User: The target is a response regulatory domain-containing protein: MPTPRFKLCLLIDDNFIDNFVTRKILETGNFAEKIVVIQSAPEAIAKLQSKEIEPDVIFLDIRMPFMDGFEFLKEFDTLHLDDDKKIRIYMLSSSLDPVDFKLSSENKYITQFVHKPLTHKVLESLSA
The starting binder is a nanobody: QVQLVESGGGLVQPGGSLRLSCAASGITSGIISMGWYRQAPGKQRELVARSYSDGSTDYADSVKGRFTISRDNDKSTVYLQMNSLKPEDTAVYYCNITQALAGGLVLRFSWGQGTQVTVSS

Here is the predicted structure of the unmutated complex.
């Protein structure tokens, strides 16, 4: 079995079904050694700040209650959680809203914008 | 996968000119836009100019008429001609590209390391 590209992948998405699908694709695609799913953006912030989790890559949903994906990234920046930009952050969207695309393209933390559902074909392009 | 190398920054007096260039290397297929952003100390990164693959362009209001973005169609290089420079143009200028991958299902954003532009008397 080839070694996965990443050691720890964090999936931040409030939707259980989307998380199940995304996790399954990541597992069968051997994307990371460990996959952690957090359904609450505020919880994810707390665990990142305390260093309870130290991911190499984050899949971040845009539409979440209480704190959406862009609000998450604003807090992430304010708390200096990755000043060296060592974490790859991929935004997940169930639609290609032009406003969300524009905001994603202008954010210094977001490396890729990915349309849900994640597929093995898409995952291969993310690994490249 | 894409590496961006900016050049052309430096120190210039008010009213002067500079030309920035950004060369993209590596896997450069699928580029749908190339552009320039800038960030002054203590300020947010802001759009300066962006060129799309369809030939259209966007400019920040503060640079219209003074700056011109252009692209080398045979090379993955974008240029920013900056004329009539003002002290408020002082910033680090970053090259940015967007690529469409996987039939458009993935958009990849790449940034350069930045080149300093300083406009002072």
């Amino acid at each position: 079995m080839p070694t996965p590209r990443f050691k720890l992948c964090l999936l931040i998405d409030d939707n259980f079904i989307d998380n199940f699908v995304t996790r399954k694709i990541l597992e069968t695609g051997n994307f990371a050694e460990k996959i952690v799913v957090i359904q609450s953006a505020p919880e994810a912030i707390a665990k990142l700040q305390s260093k309870e989790i130290e991911p190499d890559v984050i899949f971040l949903d845009i539409r979440m209650p209480f704190m959406d994906g862009f609000e998450f990234l604003k807090e992430f920046d304010t708390l200096h959680l990755d000043d060296d930009k060592k974490i790859r952050i991929y935004m997940l969207s169930s639609s290609l809203d032009p406003v969300d695309f524009k905001l994603s393209s202008e954010n210094k933390y977001i490396t890729q914008f990915v349309h849900k559902p994640l597929t093995h074909k898409v995952l291969e392009s993310l690994s490249a | 996968q894409v590496q961006l190398v900016e050049s052309g920054g430096g120190l210039v007096q008010p009213g002067g000119s500079l030309r920035l260039s950004c060369a993209a290397s590596g896997i450069t297929s699928g580029i749908i836009s190339m552009g320039w952003y800038r960030q002054a100390p203590g300020k947010q990164r802001e759009l300066v100019a962006r060129s799309y693959s369809d030939g259209s362009t966007d400019y920040a209001d503060s640079v219209k008429g003074r700056f011109t973005i252009s692209r080398d169609n045979d090379k993955s290089t974008v240029y920013l001609q900056m004329n009539s420079l003002k002290p408020e143009d002082t910033a680090v200028y970053y090259c940015n590209i967007t690529q469409a991958l996987a039939g458009g299902l993935v958009l990849r954003f790449s940034w350069g390391q930045g080149t300093q532009v300083t406009v002072s008397s």
Where do they meet?

Model: Structures and binding outcomes here are computed, not measured. With each chain numbered sequentially, the binder's CDR3 runs along the target's T111 to H115, pairing backbones through L105, L107 and F109. Its side chains reach the target's helical residues F101, S104, S105 and V122, while framework residues Y37 and W111 touch the target's E106. Each round is compared with the parent, the best design so far.

User: Rate L to H at position 107 with F to S at 109.

Model: Very harmful, most likely. No reliable pose emerges. In the parent, both residues cover the target's F101 and F113, so polar replacements probably sacrifice hydrophobic packing.

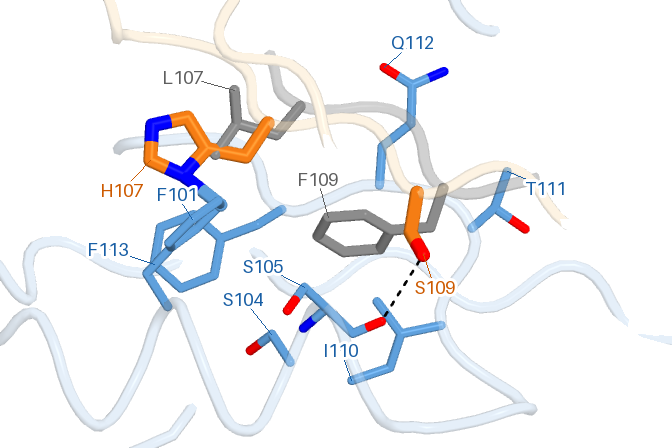
Binder substitutions at 107 and 109 near target F101 and F113, with old side chains gray, new ones orange and target residues blue. The close-ups each come from a single predicted structure, whose polar contacts are dashed; some don't hold up in repeat predictions, and the text doesn't count them.

User: Consider L to Q at 105 with F to H at 109. Do they raise, lower or preserve binding?

Model: They lower predicted binding sharply, and the placement is uncertain. The parent's L105 touches target V122, and F109 nestles between helix and strand. Both replacements are more polar, though either could be responsible.

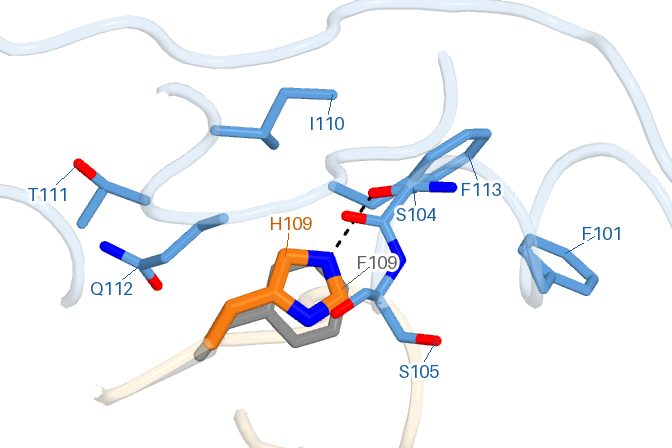
Binder F to H at 109 beside target F101, S104 and F113.

User: With L to F at 105 and L to V at 107, is the binder stronger or weaker?

Model: Weaker, by prediction, with no dependable pose. Both stay hydrophobic, so shape may matter against the target's V122, F101 and F113.

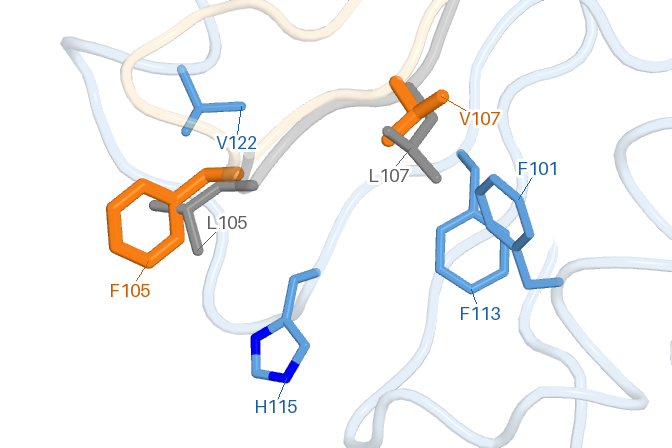
Binder L to F at 105 and L to V at 107 near target F101, F113 and V122.

User: Should I worry about V to Y at 106 with L to I at 107?

Model: Yes, binding is predicted to worsen greatly. The parent's V106 tucks against target V114, V122 and L126. Tyrosine may crowd that space, or isoleucine may fit poorly, but the pose is too uncertain to tell.

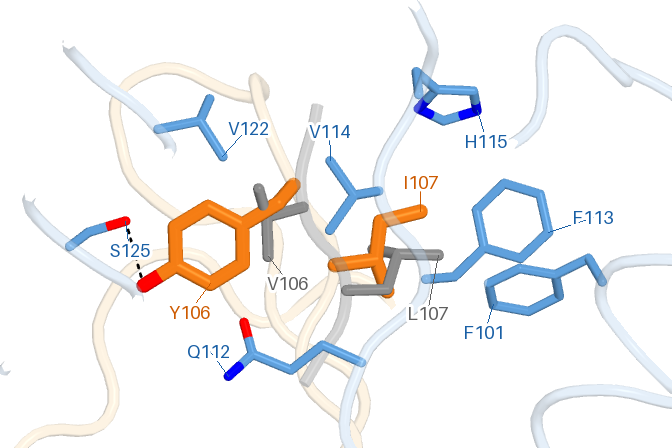
Binder V to Y at 106 and L to I at 107 near target F101, V114 and V122.

User: Compared with the parent, does L to K at 107 with F to M at 109 improve binding?

Model: No, predicted binding declines steeply, without a trustworthy pose. Adding a charge and removing a ring plausibly spoils the packing on target F101 and F113.

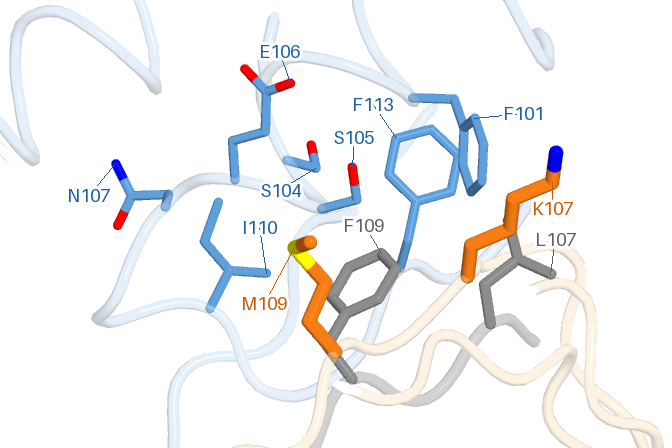
Binder L to K at 107 and F to M at 109, overlaid on the parent's pose near target F101 and F113.

User: Characterise the outcome of A to L at 102 with R to Y at 108.

Model: Predicted binding is about unchanged, so the parent stays. Alanine only grazes the target, whereas leucine rests on its K121 and V122. Tyrosine keeps arginine's contact with target Q112 but loses its hydrogen bond to the S125 backbone. These effects may cancel.

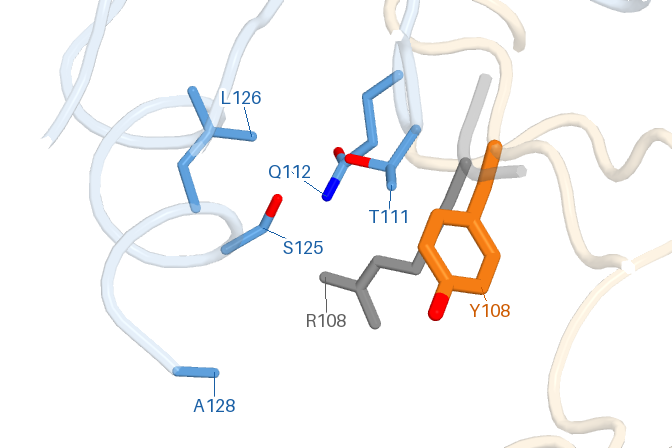
Binder R to Y at 108 near target Q112 and S125.

User: Rate A to L at 102 with R to S at 108.

Model: Beneficial, most likely, and this becomes the parent. Leucine again reaches target K121 and V122, while serine touches Q112 without bonding to S125. Only position 108 differs from the previous round, so serine appears to suit it better than tyrosine, though the contacts do not show why.

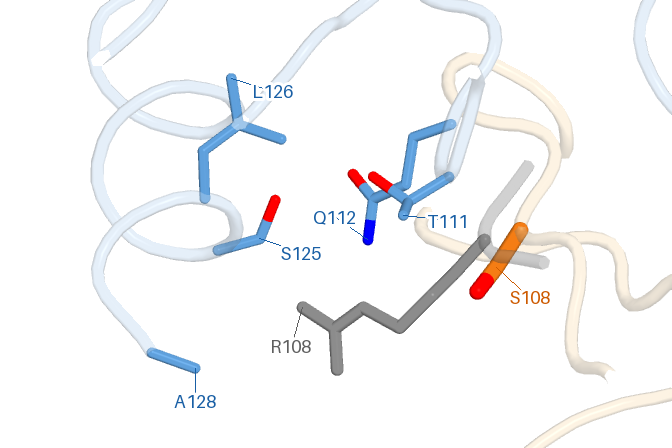
Binder R to S at 108 near target Q112 and S125.

User: Consider L to W at 107. Does it raise, lower or preserve binding?

Model: It roughly preserves predicted binding and is not kept. Tryptophan retains contact with target F101 and the backbone bond to F113, but loses packing on F113. The binder's T98 and F109 gain contact with F101, perhaps compensating.

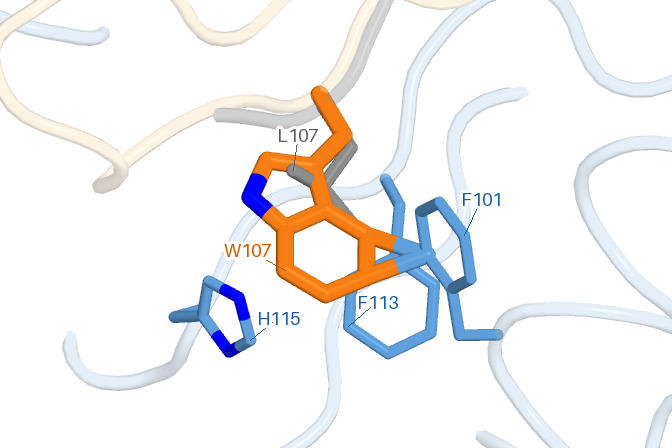
Binder L to W at 107 beside target F101, F113 and H115.

User: Would N to L at 96 with F to R at 109 make a stronger or weaker binder?

Model: Much weaker, by prediction, with no convincing pose. N96 merely brushes target S105, while F109 sits snugly by I110 and F113. Burying a charge there is the likelier problem.

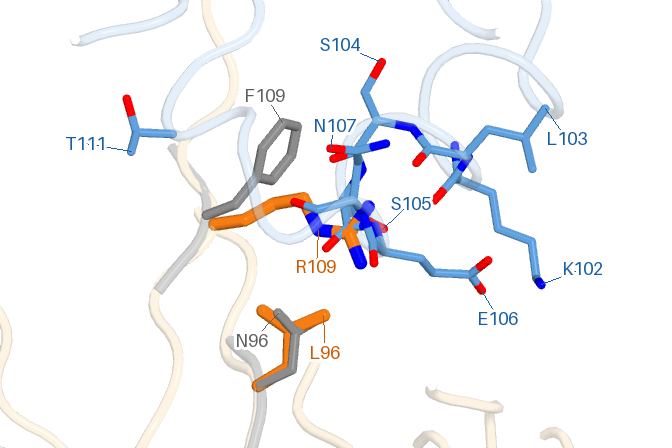
Binder N to L at 96 and F to R at 109, overlaid on the parent's pose near target S104 and S105.

User: Could F to A at 109 wreck binding?

Model: Yes, a large loss is predicted, and the pose becomes unreliable. This lone substitution strips the ring from between the target's S104 and S105 and its I110 to F113 stretch, suggesting that F109 anchors the interface.

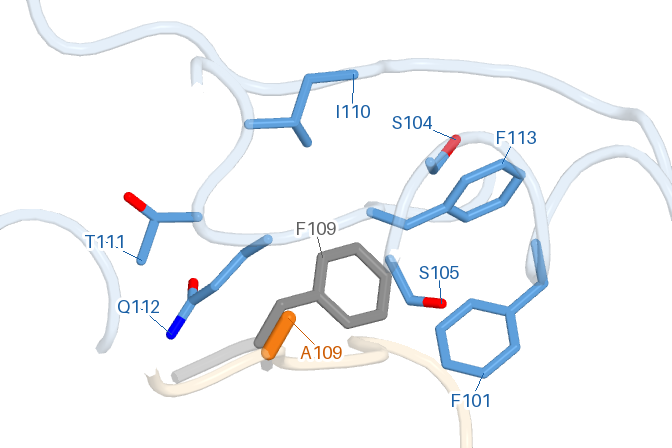
Binder F to A at 109 amid target S104, S105, I110 and F113.

User: Does D to S at 54 with D to E at 58 improve on the parent?

Model: Yes, predicted binding improves, and both CDR2 substitutions carry forward. Position 54 has no stable target contact either way. D58 hardly reaches target K102, but the longer glutamate forms a salt bridge with it. That plausibly explains the gain, although neither substitution is tested alone and the binder's L102 loses contact with target K121.

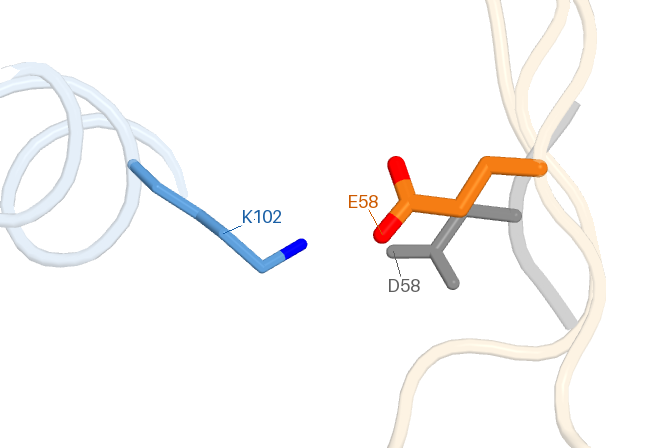
Binder D to E at 58 beside target K102.

User: Characterise L to F at 102 with L to S at 107.

Model: Impaired binding is predicted. Phenylalanine extends from target V122 to K121 and S125, but serine gives up packing on F113. The binder's L105 also leaves target V122, and N96 loses a hydrogen bond to the S105 backbone. These losses may outweigh the added contact.

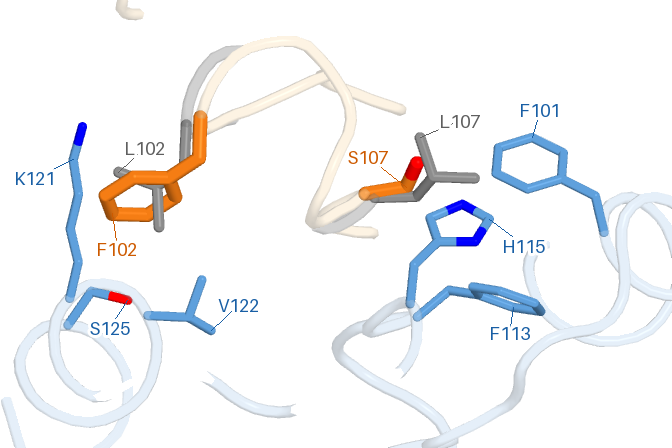
Binder L to F at 102 and L to S at 107 near target F101, F113 and V122.

User: Rate L to Y at 107.

Model: Beneficial, most likely, making this the parent. Tyrosine lies on target F101 and keeps the backbone bond to F113, though not the packing there. The binder's T98 and F109 gain F101, L102 regains K121, and F109 loses Q112. An aromatic cluster around F101 may help, but tryptophan makes similar contacts without a gain, so the explanation is incomplete.

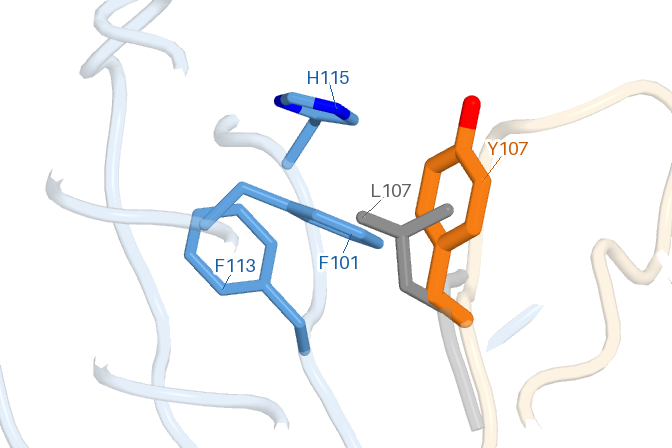
Binder L to Y at 107 beside target F101, F113 and H115.

User: Consider L to A at 102 with Y to L at 107. What happens to binding?

Model: The reversions lower predicted binding sharply. Alanine loses target K121 and only skims V122. Leucine recovers packing on F113, but the binder's T98 and F109 come off F101. The drop exceeds tyrosine's earlier gain, suggesting that L102 contributes too.

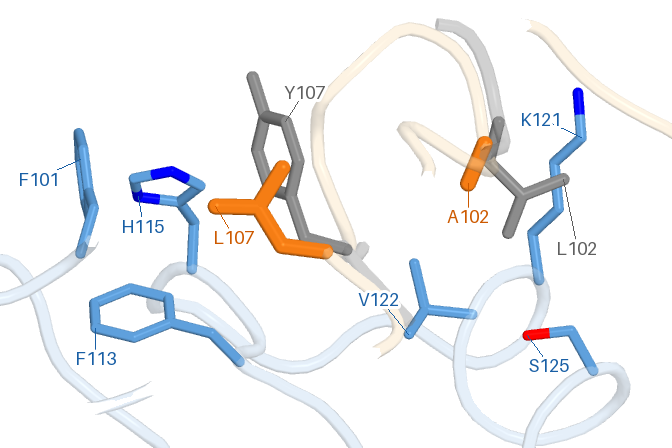
Binder L to A at 102 and Y to L at 107 near target F101, K121 and V122.

User: With L to F at 102 and S to F at 108, stronger or weaker?

Model: Weaker, by prediction. Both rings reach target S125, and F108 presses on Q112, which serine scarcely touches, while the binder's T98 loses target F101. The added bulk may shift the loop unfavorably.

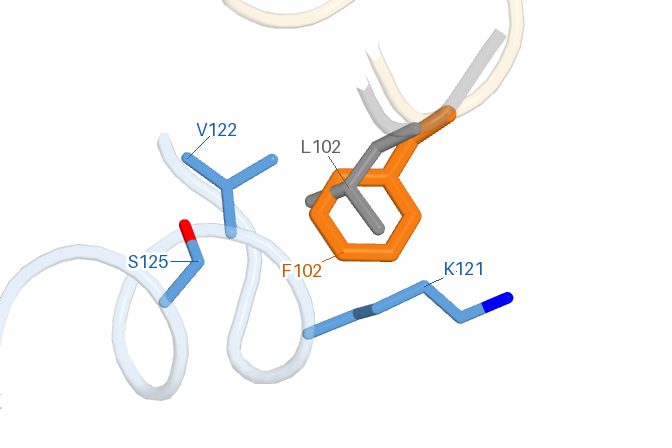
Binder L to F at 102 near target K121, V122 and S125.

User: Should I worry about Y to Q at 52 with F to W at 109?

Model: Yes, binding is predicted to worsen greatly. Glutamine loses tyrosine's faint contact with target K102, and tryptophan trades target F101 for Q112. The binder's E58 salt bridge disappears, as do the Y37 hydrogen bond and W111 packing with target E106. The larger ring may push the binder off this helix, though its effect is not isolated.

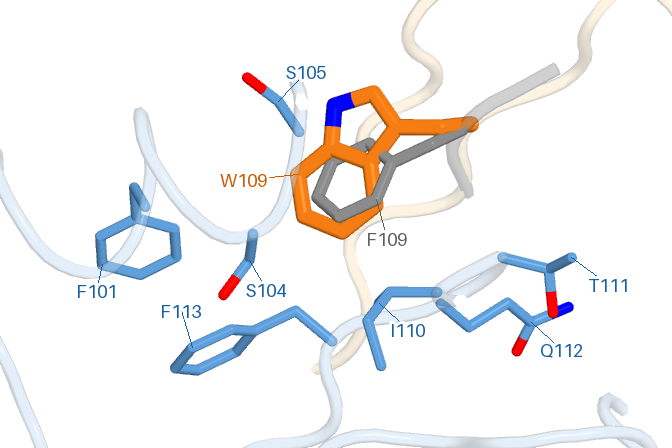
Binder F to W at 109 amid target F101, S105, Q112 and F113.

User: Which design is best overall, and what does this target want?

Model: The best carries S54, E58, L102, Y107 and S108: QVQLVESGGGLVQPGGSLRLSCAASGITSGIISMGWYRQAPGKQRELVARSYSSGSTEYADSVKGRFTISRDNDKSTVYLQMNSLKPEDTAVYYCNITQALLGGLVYSFSWGQGTQVTVSS

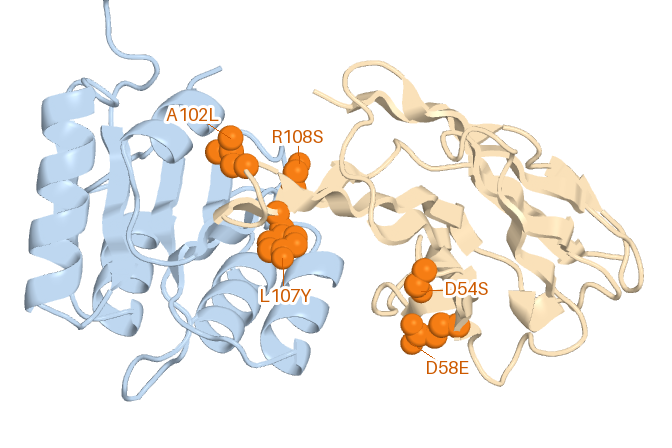
The final complex, with the target pale blue, the binder pale orange and side chains differing from the start as orange spheres.

It is predicted to bind far better than the start, with moderate confidence in the interface.

The predictions favor a CDR3 paired with the target's strand through positions 105, 107 and 109. Phenylalanine at 109 appears central, since every variant replacing it fares far worse. Tyrosine at 107 suits target F101, and aliphatic L102, L105 and V106 cover target V122. Around that core, the favored design has a small serine at 108, glutamate at 58 for target K102, and Y37 and W111 against target E106. The predictions discourage shrinking or charging 109 and, less certainly because the substitutions come in pairs, placing rings at 102, 105, 106 or 108, or small or charged residues at 107.